# Tuning a nanobody against a Streptacidiphilus dehydratase

The target is 4a-hydroxytetrahydrobiopterin dehydratase from Streptacidiphilus: MMREPLADAAVTQGLASAPGWSREGDSLVAAYKPGRDRVLAFYTALAALEDELNHHATVTILYGSVALRVNTHDAGDRITATDLRFAERVAALAKDLDVPNT

The binder is a 115-residue nanobody that starts as: EVQLVESGGGLVQTGDSLRLSCAASGSKYEILNMAWFRQAPGKQRELVARVIFLTDITYADFAKVRFTISRDTAKQTVYLQMSSLRPEDTAVYYCAVALLGLEYWGQGTQVTVSS

Folding the sequences together gives this model.
Amino acid sequence: MMREPLADAAVTQGLASAPGWSREGDSLVAAYKPGRDRVLAFYTALAALEDELNHHATVTILYGSVALRVNTHDAGDRITATDLRFAERVAALAKDLDVPNT
Amino acid sequence: EVQLVESGGGLVQTGDSLRLSCAASGSKYEILNMAWFRQAPGKQRELVARVIFLTDITYADFAKVRFTISRDTAKQTVYLQMSSLRPEDTAVYYCAVALLGLEYWGQGTQVTVSS
Repeated sequence: MMREPLADAAVTQGLASAPGWSREGDSLVAAYKPGRDRVLAFYTALAALEDELNHHATVTILYGSVALRVNTHDAGDRITATDLRFAERVAALAKDLDVPNT
Repeated sequence: EVQLVESGGGLVQTGDSLRLSCAASGSKYEILNMAWFRQAPGKQRELVARVIFLTDITYADFAKVRFTISRDTAKQTVYLQMSSLRPEDTAVYYCAVALLGLEYWGQGTQVTVSS
């Protein structure tokens, strides 16, 4: 419903509330380093959050690192407020689990 | 909706031990961050201990020697074993969990340590 592409200034402003996230083209991106011993538990929590929000990122797992790329397919693969909300929630999840950005 | 029920507080004497319990219910997801905080009259709420990823434990400096946090994953319950209690440990003790980027708090349980 509220899935309109955001202007560049709105994306920049919204990223202030999502530490560790940045813009790359038409996507928001972040990378996390839970470490090898924690990566599966972190991804399991991340996947639960994705399902709760009904919004899913491209997720790449390499050893102890997790990289995310997200935008809104319904908005022509552009960045929307939903993506910023997602980034904020993932940043909060990572902070609560002491998972640093790469 | 996550609900937290604390128990085990009370009035004890200096040197006594207490075991606090907090049972979490209402979540279909595993809870990976469970913690105890306390707030004494006129002071800010402060971390006592936290367990993350089932076994990654952090203690406040005042708690490192005398308090032990543990959890029972099957019961979704976190414990705080407090020993050698002192009057300065008098506070309301709160259970807290973080789940999917949100914080949930219990109502608190009073611990009063008399001289």

The site combines two helical stretches of the target, Ala41 to Glu52 and Arg89 to Leu97, with the loop residues Arg38, Asp98 and Val99. It offers a mix of nonpolar and charged side chains to the nanobody's three binding loops, CDR1, CDR2 and CDR3.

All structures and effects here are a model's predictions, plausible but untested by experiment. Numbering runs sequentially along each chain rather than following an antibody scheme. Each trial is compared with the parent sequence, the best design up to that point.

## Trial 1: L54E

My read on L54E is a probable gain in predicted affinity. Neither leucine nor glutamate at this CDR2 position keeps a steady contact with the target, so the contacts don't explain the gain. Glu54 joins the parent sequence.

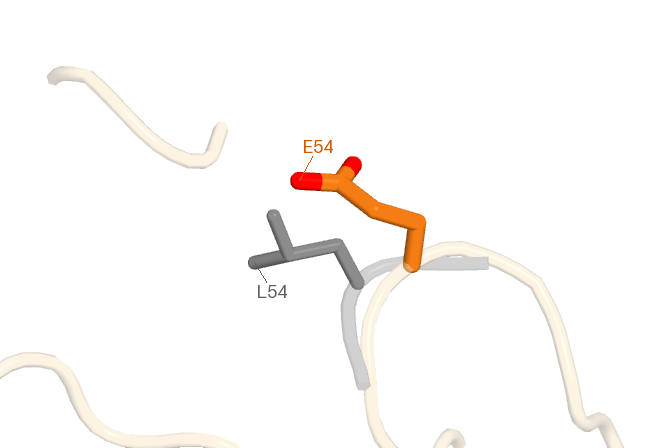
L54E, with the old side chain gray and the new one orange; target residues, blue in close-ups, are too distant to appear here. These views use one predicted model apiece and draw its polar contacts as dashes; a bond that most other predictions lack is treated as absent in the text.

## Trial 2: D56E

Once D56E is in the sequence, affinity is expected to stay about the same. Asp56 in CDR2 forms a salt bridge with the target's Arg38. The longer glutamate keeps that bridge and also rests against the arginine, to no clear benefit. Asp56 stays.

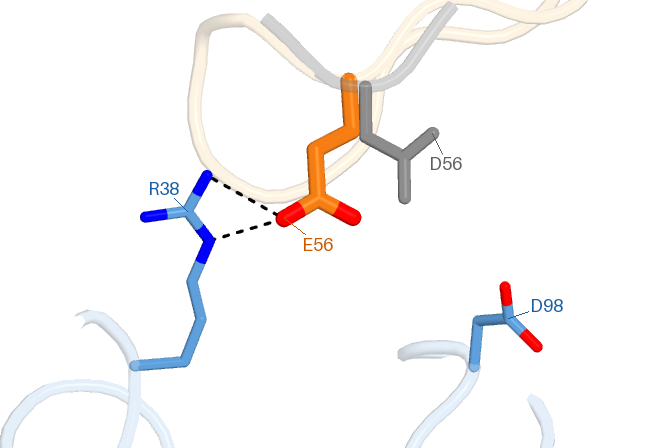
D56E beside the target's Arg38 and Asp98.

## Trial 3: N33S and A98F

I'd call N33S with A98F a predicted winner for binding. In CDR1, Ser33 keeps asparagine's hydrogen bond to the backbone of the target's Asp96. In CDR3, Phe98 lays a broad ring against that same aspartate, where alanine offers only a methyl group. The binder's Arg50 also gains a salt bridge to the target's Asp98. This trial can't divide the credit, and both swaps carry forward.

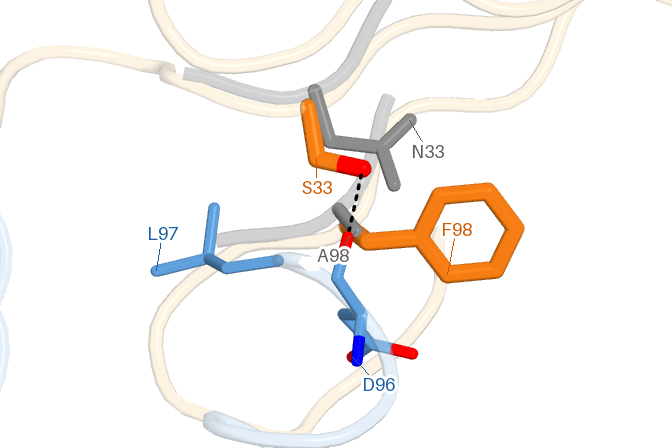
N33S and A98F with the target's Asp96 and Leu97.

## Trial 4: Y29F

Y29F likely makes the modelled binder looser than the parent sequence. The CDR1 ring still sits against the target's Ala48, but without its hydroxyl it cannot hydrogen bond to the target's Glu52. The binder's Leu100 loses contact with that glutamate too. The hydroxyl seems to help secure this end of the interface, and Tyr29 stays.

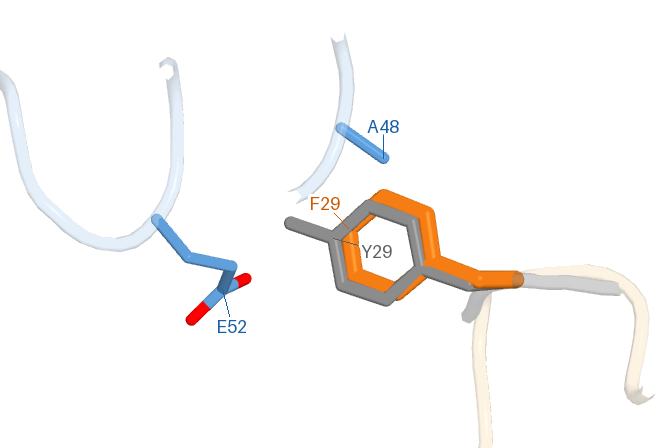
Y29F near the target's Ala48 and Glu52.

## Trial 5: R50H

For R50H, my read is a large loss in predicted affinity. Arg50 in CDR2 lies against the target's Asp98 and forms a salt bridge with it. With histidine, the model can't place the binder reliably. Histidine is shorter and mostly uncharged at neutral pH, so it is probably a poor partner for that aspartate. The swap is dropped.

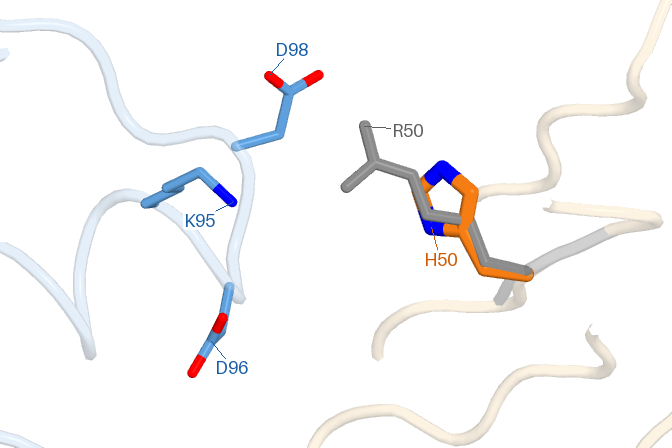
R50H laid onto the parent's pose, with the target's Lys95, Asp96 and Asp98.

## Trial 6: L102A

With L102A in place, computed affinity is lower. Leu102 in CDR3 leans on the target's Arg89, whereas alanine only grazes that residue and the target's Asp96. The binder's Leu100 picks up a contact with the target's Ala45, apparently too little to repay the lost packing. Leu102 stays.

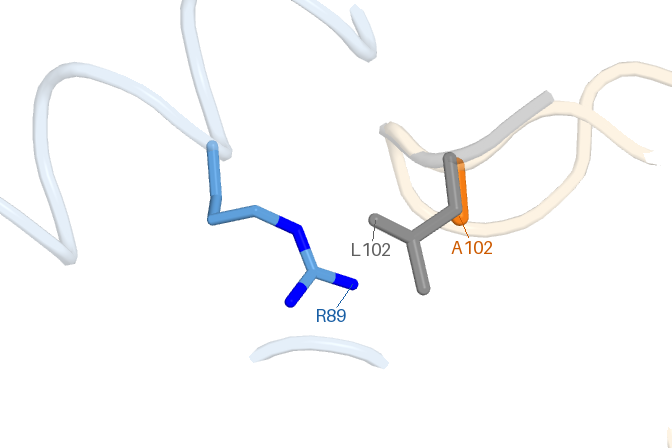
L102A next to the target's Arg89.

## Trial 7: R50K

I'd call R50K a winner for predicted binding. Lysine keeps the salt bridge to the target's Asp98, though it lacks arginine's additional packing there. Taken with the histidine result, this suggests that position 50 needs a positive charge on a long side chain. The contacts don't show why lysine does better than arginine. Lys50 enters the parent sequence.

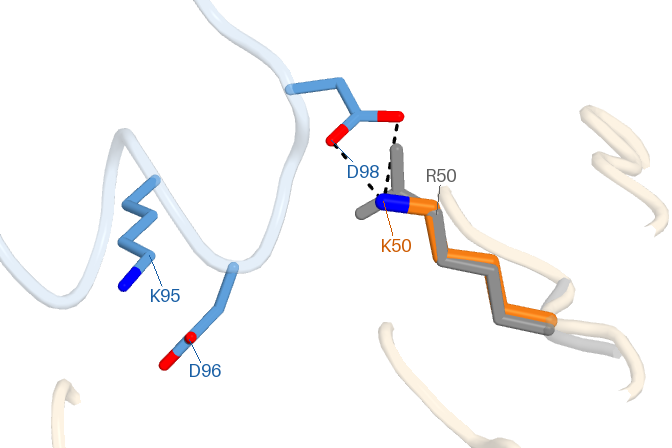
R50K with the target's Lys95, Asp96 and Asp98.

## Trial 8: K50H and D56Q

Together, K50H and D56Q are predicted to make a far looser binder. Two CDR2 salt bridges disappear, from Lys50 to the target's Asp98 and from Asp56 to the target's Arg38. His50 only brushes the target's Asp96, and the binder's Ile52 loses contact with the target's Asp98.

Gln56 does lie against Arg38 and hydrogen bond to both former bridge partners, but neutral bonds seem a poor substitute for paired charges. The histidine could explain much of the loss, so glutamine's share is unknown. Neither swap is kept.

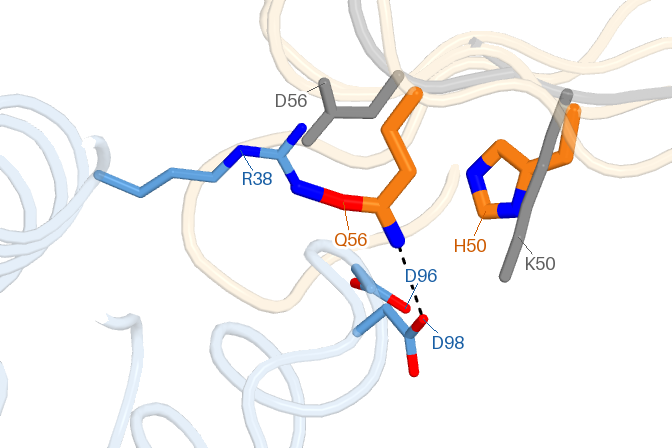
K50H and D56Q among the target's Arg38, Asp96 and Asp98.

## Trial 9: S33N

I read S33N as a probable loss in modelled affinity. Both residues hydrogen bond to the backbone of the target's Asp96. Farther away, the target's Glu52 gains a salt bridge with the binder's Lys28 and loses contact with the binder's Leu100.

Because this reverses one swap from trial 3, it indicates that serine helps in its own right, perhaps by making the same bond in less space. Ser33 stays.

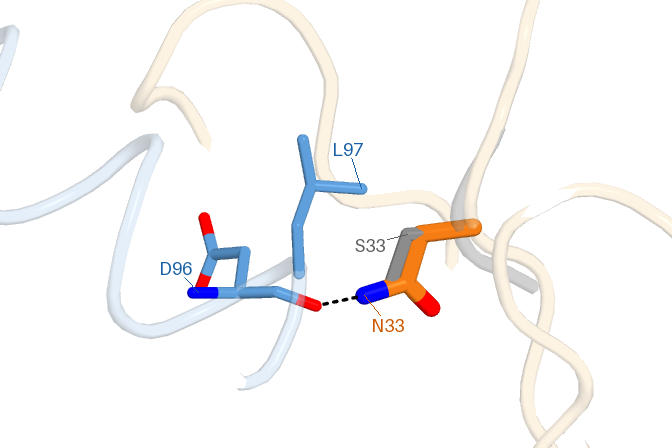
S33N beside the target's Asp96 and Leu97.

## Trial 10: I52L and G101D

Once I52L and G101D are in, expected affinity is much lower. In the parent, Ile52 in CDR2 rests on the target's Leu97 and Asp98, while Gly101 in CDR3 skims the target's Arg89, Ala92, Leu93 and Asp96. The variant has no dependable bound arrangement. An aspartate might crowd that helix or repel its Asp96, but the two swaps can't be separated here. Both are dropped.

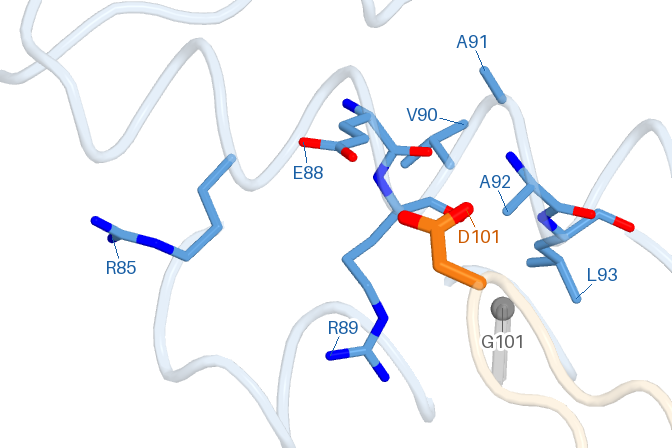
G101D laid onto the parent's pose, facing target residues including Glu88, Arg89, Ala92 and Leu93.

## Trial 11: Y29S and L100V

I'd call Y29S with L100V a heavy loser for predicted binding. In the parent, Tyr29 and CDR3's Leu100 both press on the target's Ala48 and Glu52. The tyrosine hydrogen bonds to that glutamate, while the leucine reaches the target's Leu49 and bonds through its backbone to the target's Arg89. Shrinking both probably strips away much of this shared packing, though the variant's placement is too uncertain to show it. The parent sequence stands.

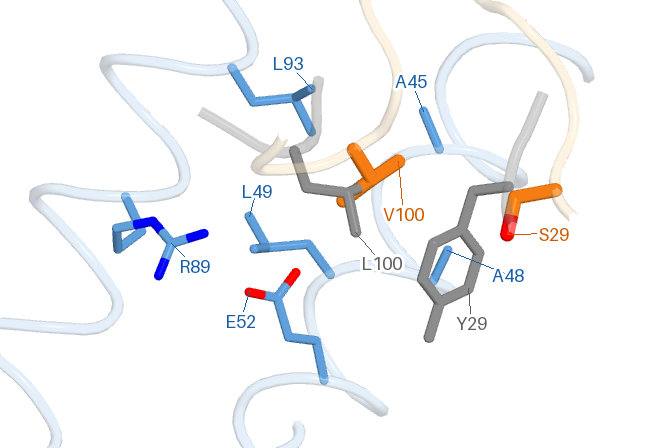
Y29S and L100V with the target's Ala45, Ala48, Leu49, Glu52, Arg89 and Leu93.

## Trial 12: Y29R

Y29R is expected to bind more loosely than the parent sequence. Arginine still touches the target's Ala48, and it trades tyrosine's hydrogen bond and packing at the target's Glu52 for a salt bridge. Since phenylalanine also falls short, the position seems to favor a ring and a hydrogen bond donor together. Tyr29 remains.

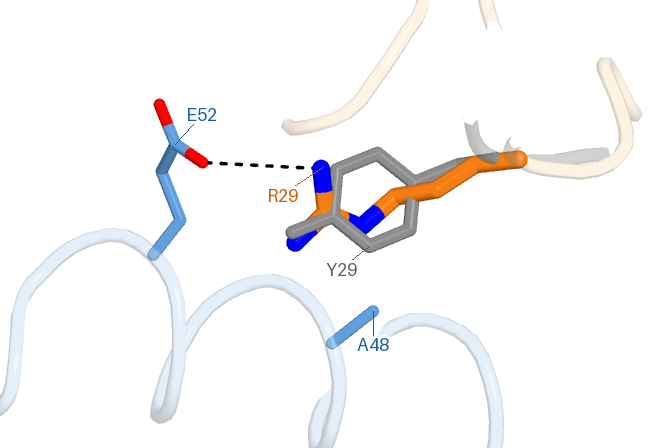
Y29R facing the target's Ala48 and Glu52.

## Trial 13: D56E

My read on D56E, now in a parent carrying Ser33, Lys50 and Phe98, is probably no real difference in predicted affinity. Glutamate again preserves the salt bridge to the target's Arg38 and adds some packing against it. Either side chain length appears to serve, and Asp56 is retained.

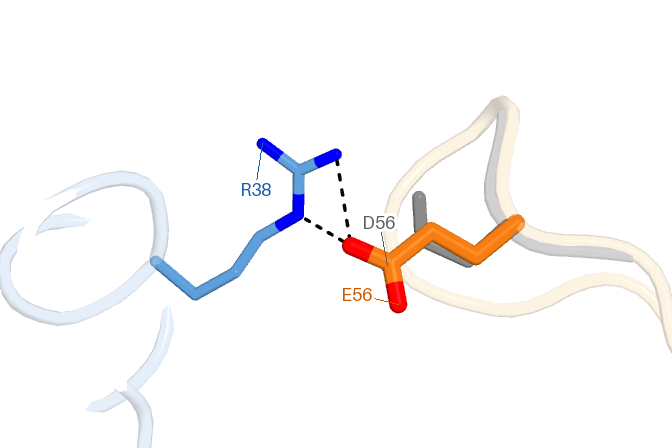
D56E next to the target's Arg38.

## Trial 14: G101Q

With G101Q in the sequence, computed affinity falls sharply. Glycine lightly touches the target's helix between Arg89 and Asp96, and with glutamine the model finds no convincing way to seat the binder. This swap comes alone and adds no charge, which points to a lack of room or a backbone shape that needs glycine. Either would also fit trial 10. Gly101 stays.

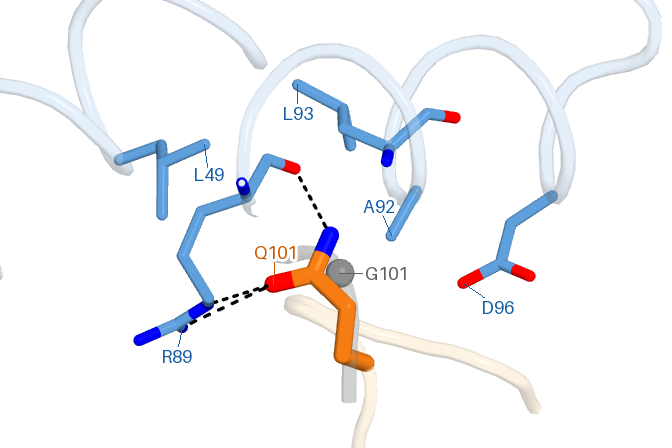
G101Q with the target's Leu49, Arg89, Ala92, Leu93 and Asp96.

## Trial 15: I52V

I'd call I52V neutral for predicted binding. Valine, one carbon smaller, keeps the contact with the target's Leu97 but loses the one with its Asp98. Meanwhile, the binder's Lys28 gains a salt bridge to the target's Glu52, and the binder's Lys50 hydrogen bonds to the backbone of the target's Asp96. These changes may cancel out. The parent sequence keeps Ile52.

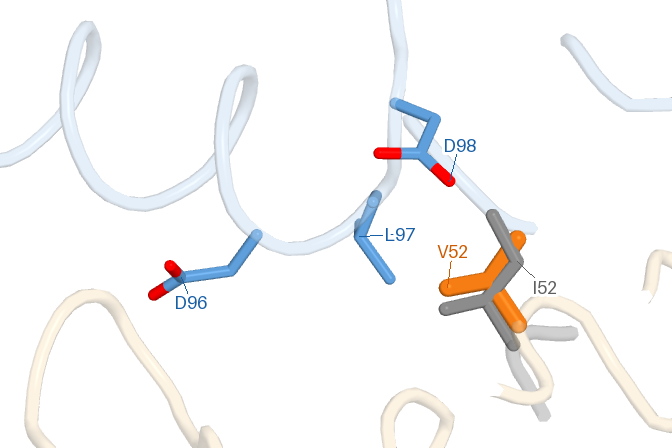
I52V near the target's Asp96, Leu97 and Asp98.

## Trial 16: F98W

F98W likely gives a looser binder in the model. Both rings lie against the target's Asp96, so the contacts offer no clear reason. Tryptophan's double ring may be too bulky for the space. Phe98 stays.

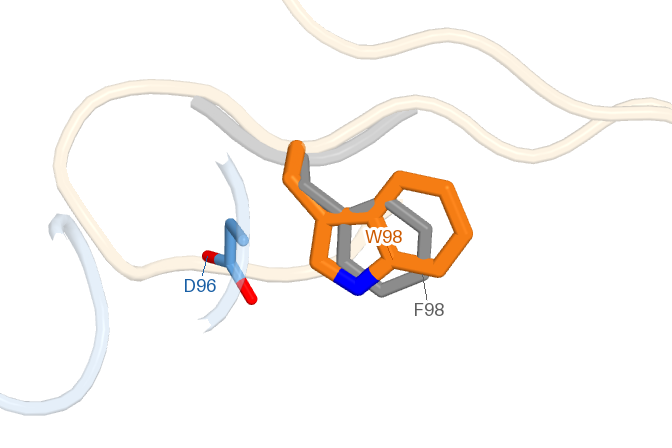
F98W against the target's Asp96.

## Trial 17: L100Y

My read on L100Y is a large drop in predicted affinity. Leucine nestles against the target's Ala48, Leu49 and Glu52, with its backbone bonded to the target's Arg89. The tyrosine variant can't be positioned with any certainty, plausibly because a long, rigid ring fits poorly between the helices. Leu100 is kept.

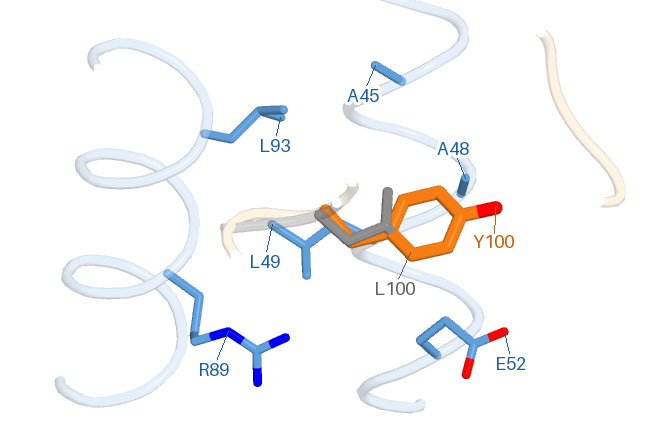
L100Y among the target's Ala45, Ala48, Leu49, Glu52, Arg89 and Leu93.

## The design with N33S, R50K, L54E and A98F

The best design overall emerges from trial 7 and is predicted to bind far better than the start, with a confidently modelled interface.

Its sequence is: EVQLVESGGGLVQTGDSLRLSCAASGSKYEILSMAWFRQAPGKQRELVAKVIFETDITYADFAKVRFTISRDTAKQTVYLQMSSLRPEDTAVYYCAVFLLGLEYWGQGTQVTVSS

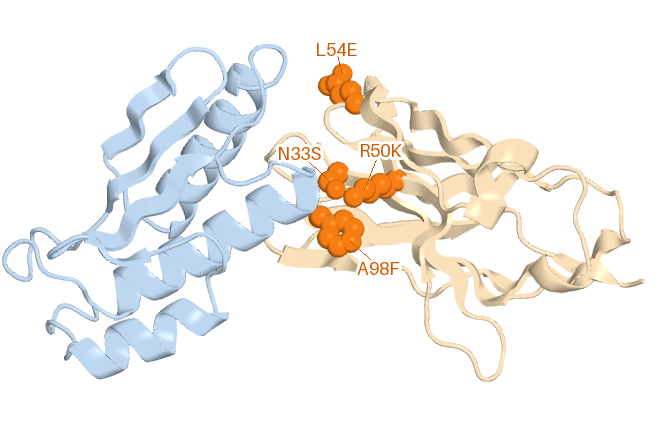
The whole final complex, with the target pale blue, the binder pale orange and the side chains changed by N33S, R50K, L54E and A98F as orange spheres.

## What this target wants from a binder

Around the target's Ala48, Leu49, Glu52 and Arg89, the predictions favor closely fitted packing. The binder supplies it with Tyr29, using both ring and hydroxyl, and with leucines at 100 and 102 on either side of Gly101.

Around the target's Asp96 and Leu97, they favor a small hydrogen bonding serine at binder position 33, phenylalanine over tryptophan at 98, and isoleucine or valine at 52. The binder's Leu32 and Phe53 also cover that leucine, with Phe53 extending to the target's Arg38, Ala41 and Val99, though neither is tested by a swap.

At the target's loops, the predictions favor complementary charges: lysine at binder position 50 for the target's Asp98, and either acidic residue at 56 for the target's Arg38, which also hydrogen bonds to the binder's Thr55. Glutamate is preferred to leucine at 54 despite having no steady contact.

The predictions argue against histidine at 50, added bulk at 101, tyrosine at 100, alanine at 102, and shrinking 29 and 100 together. They also caution against giving up a well-fitted side chain just to gain a salt bridge, as arginine at 29 illustrates.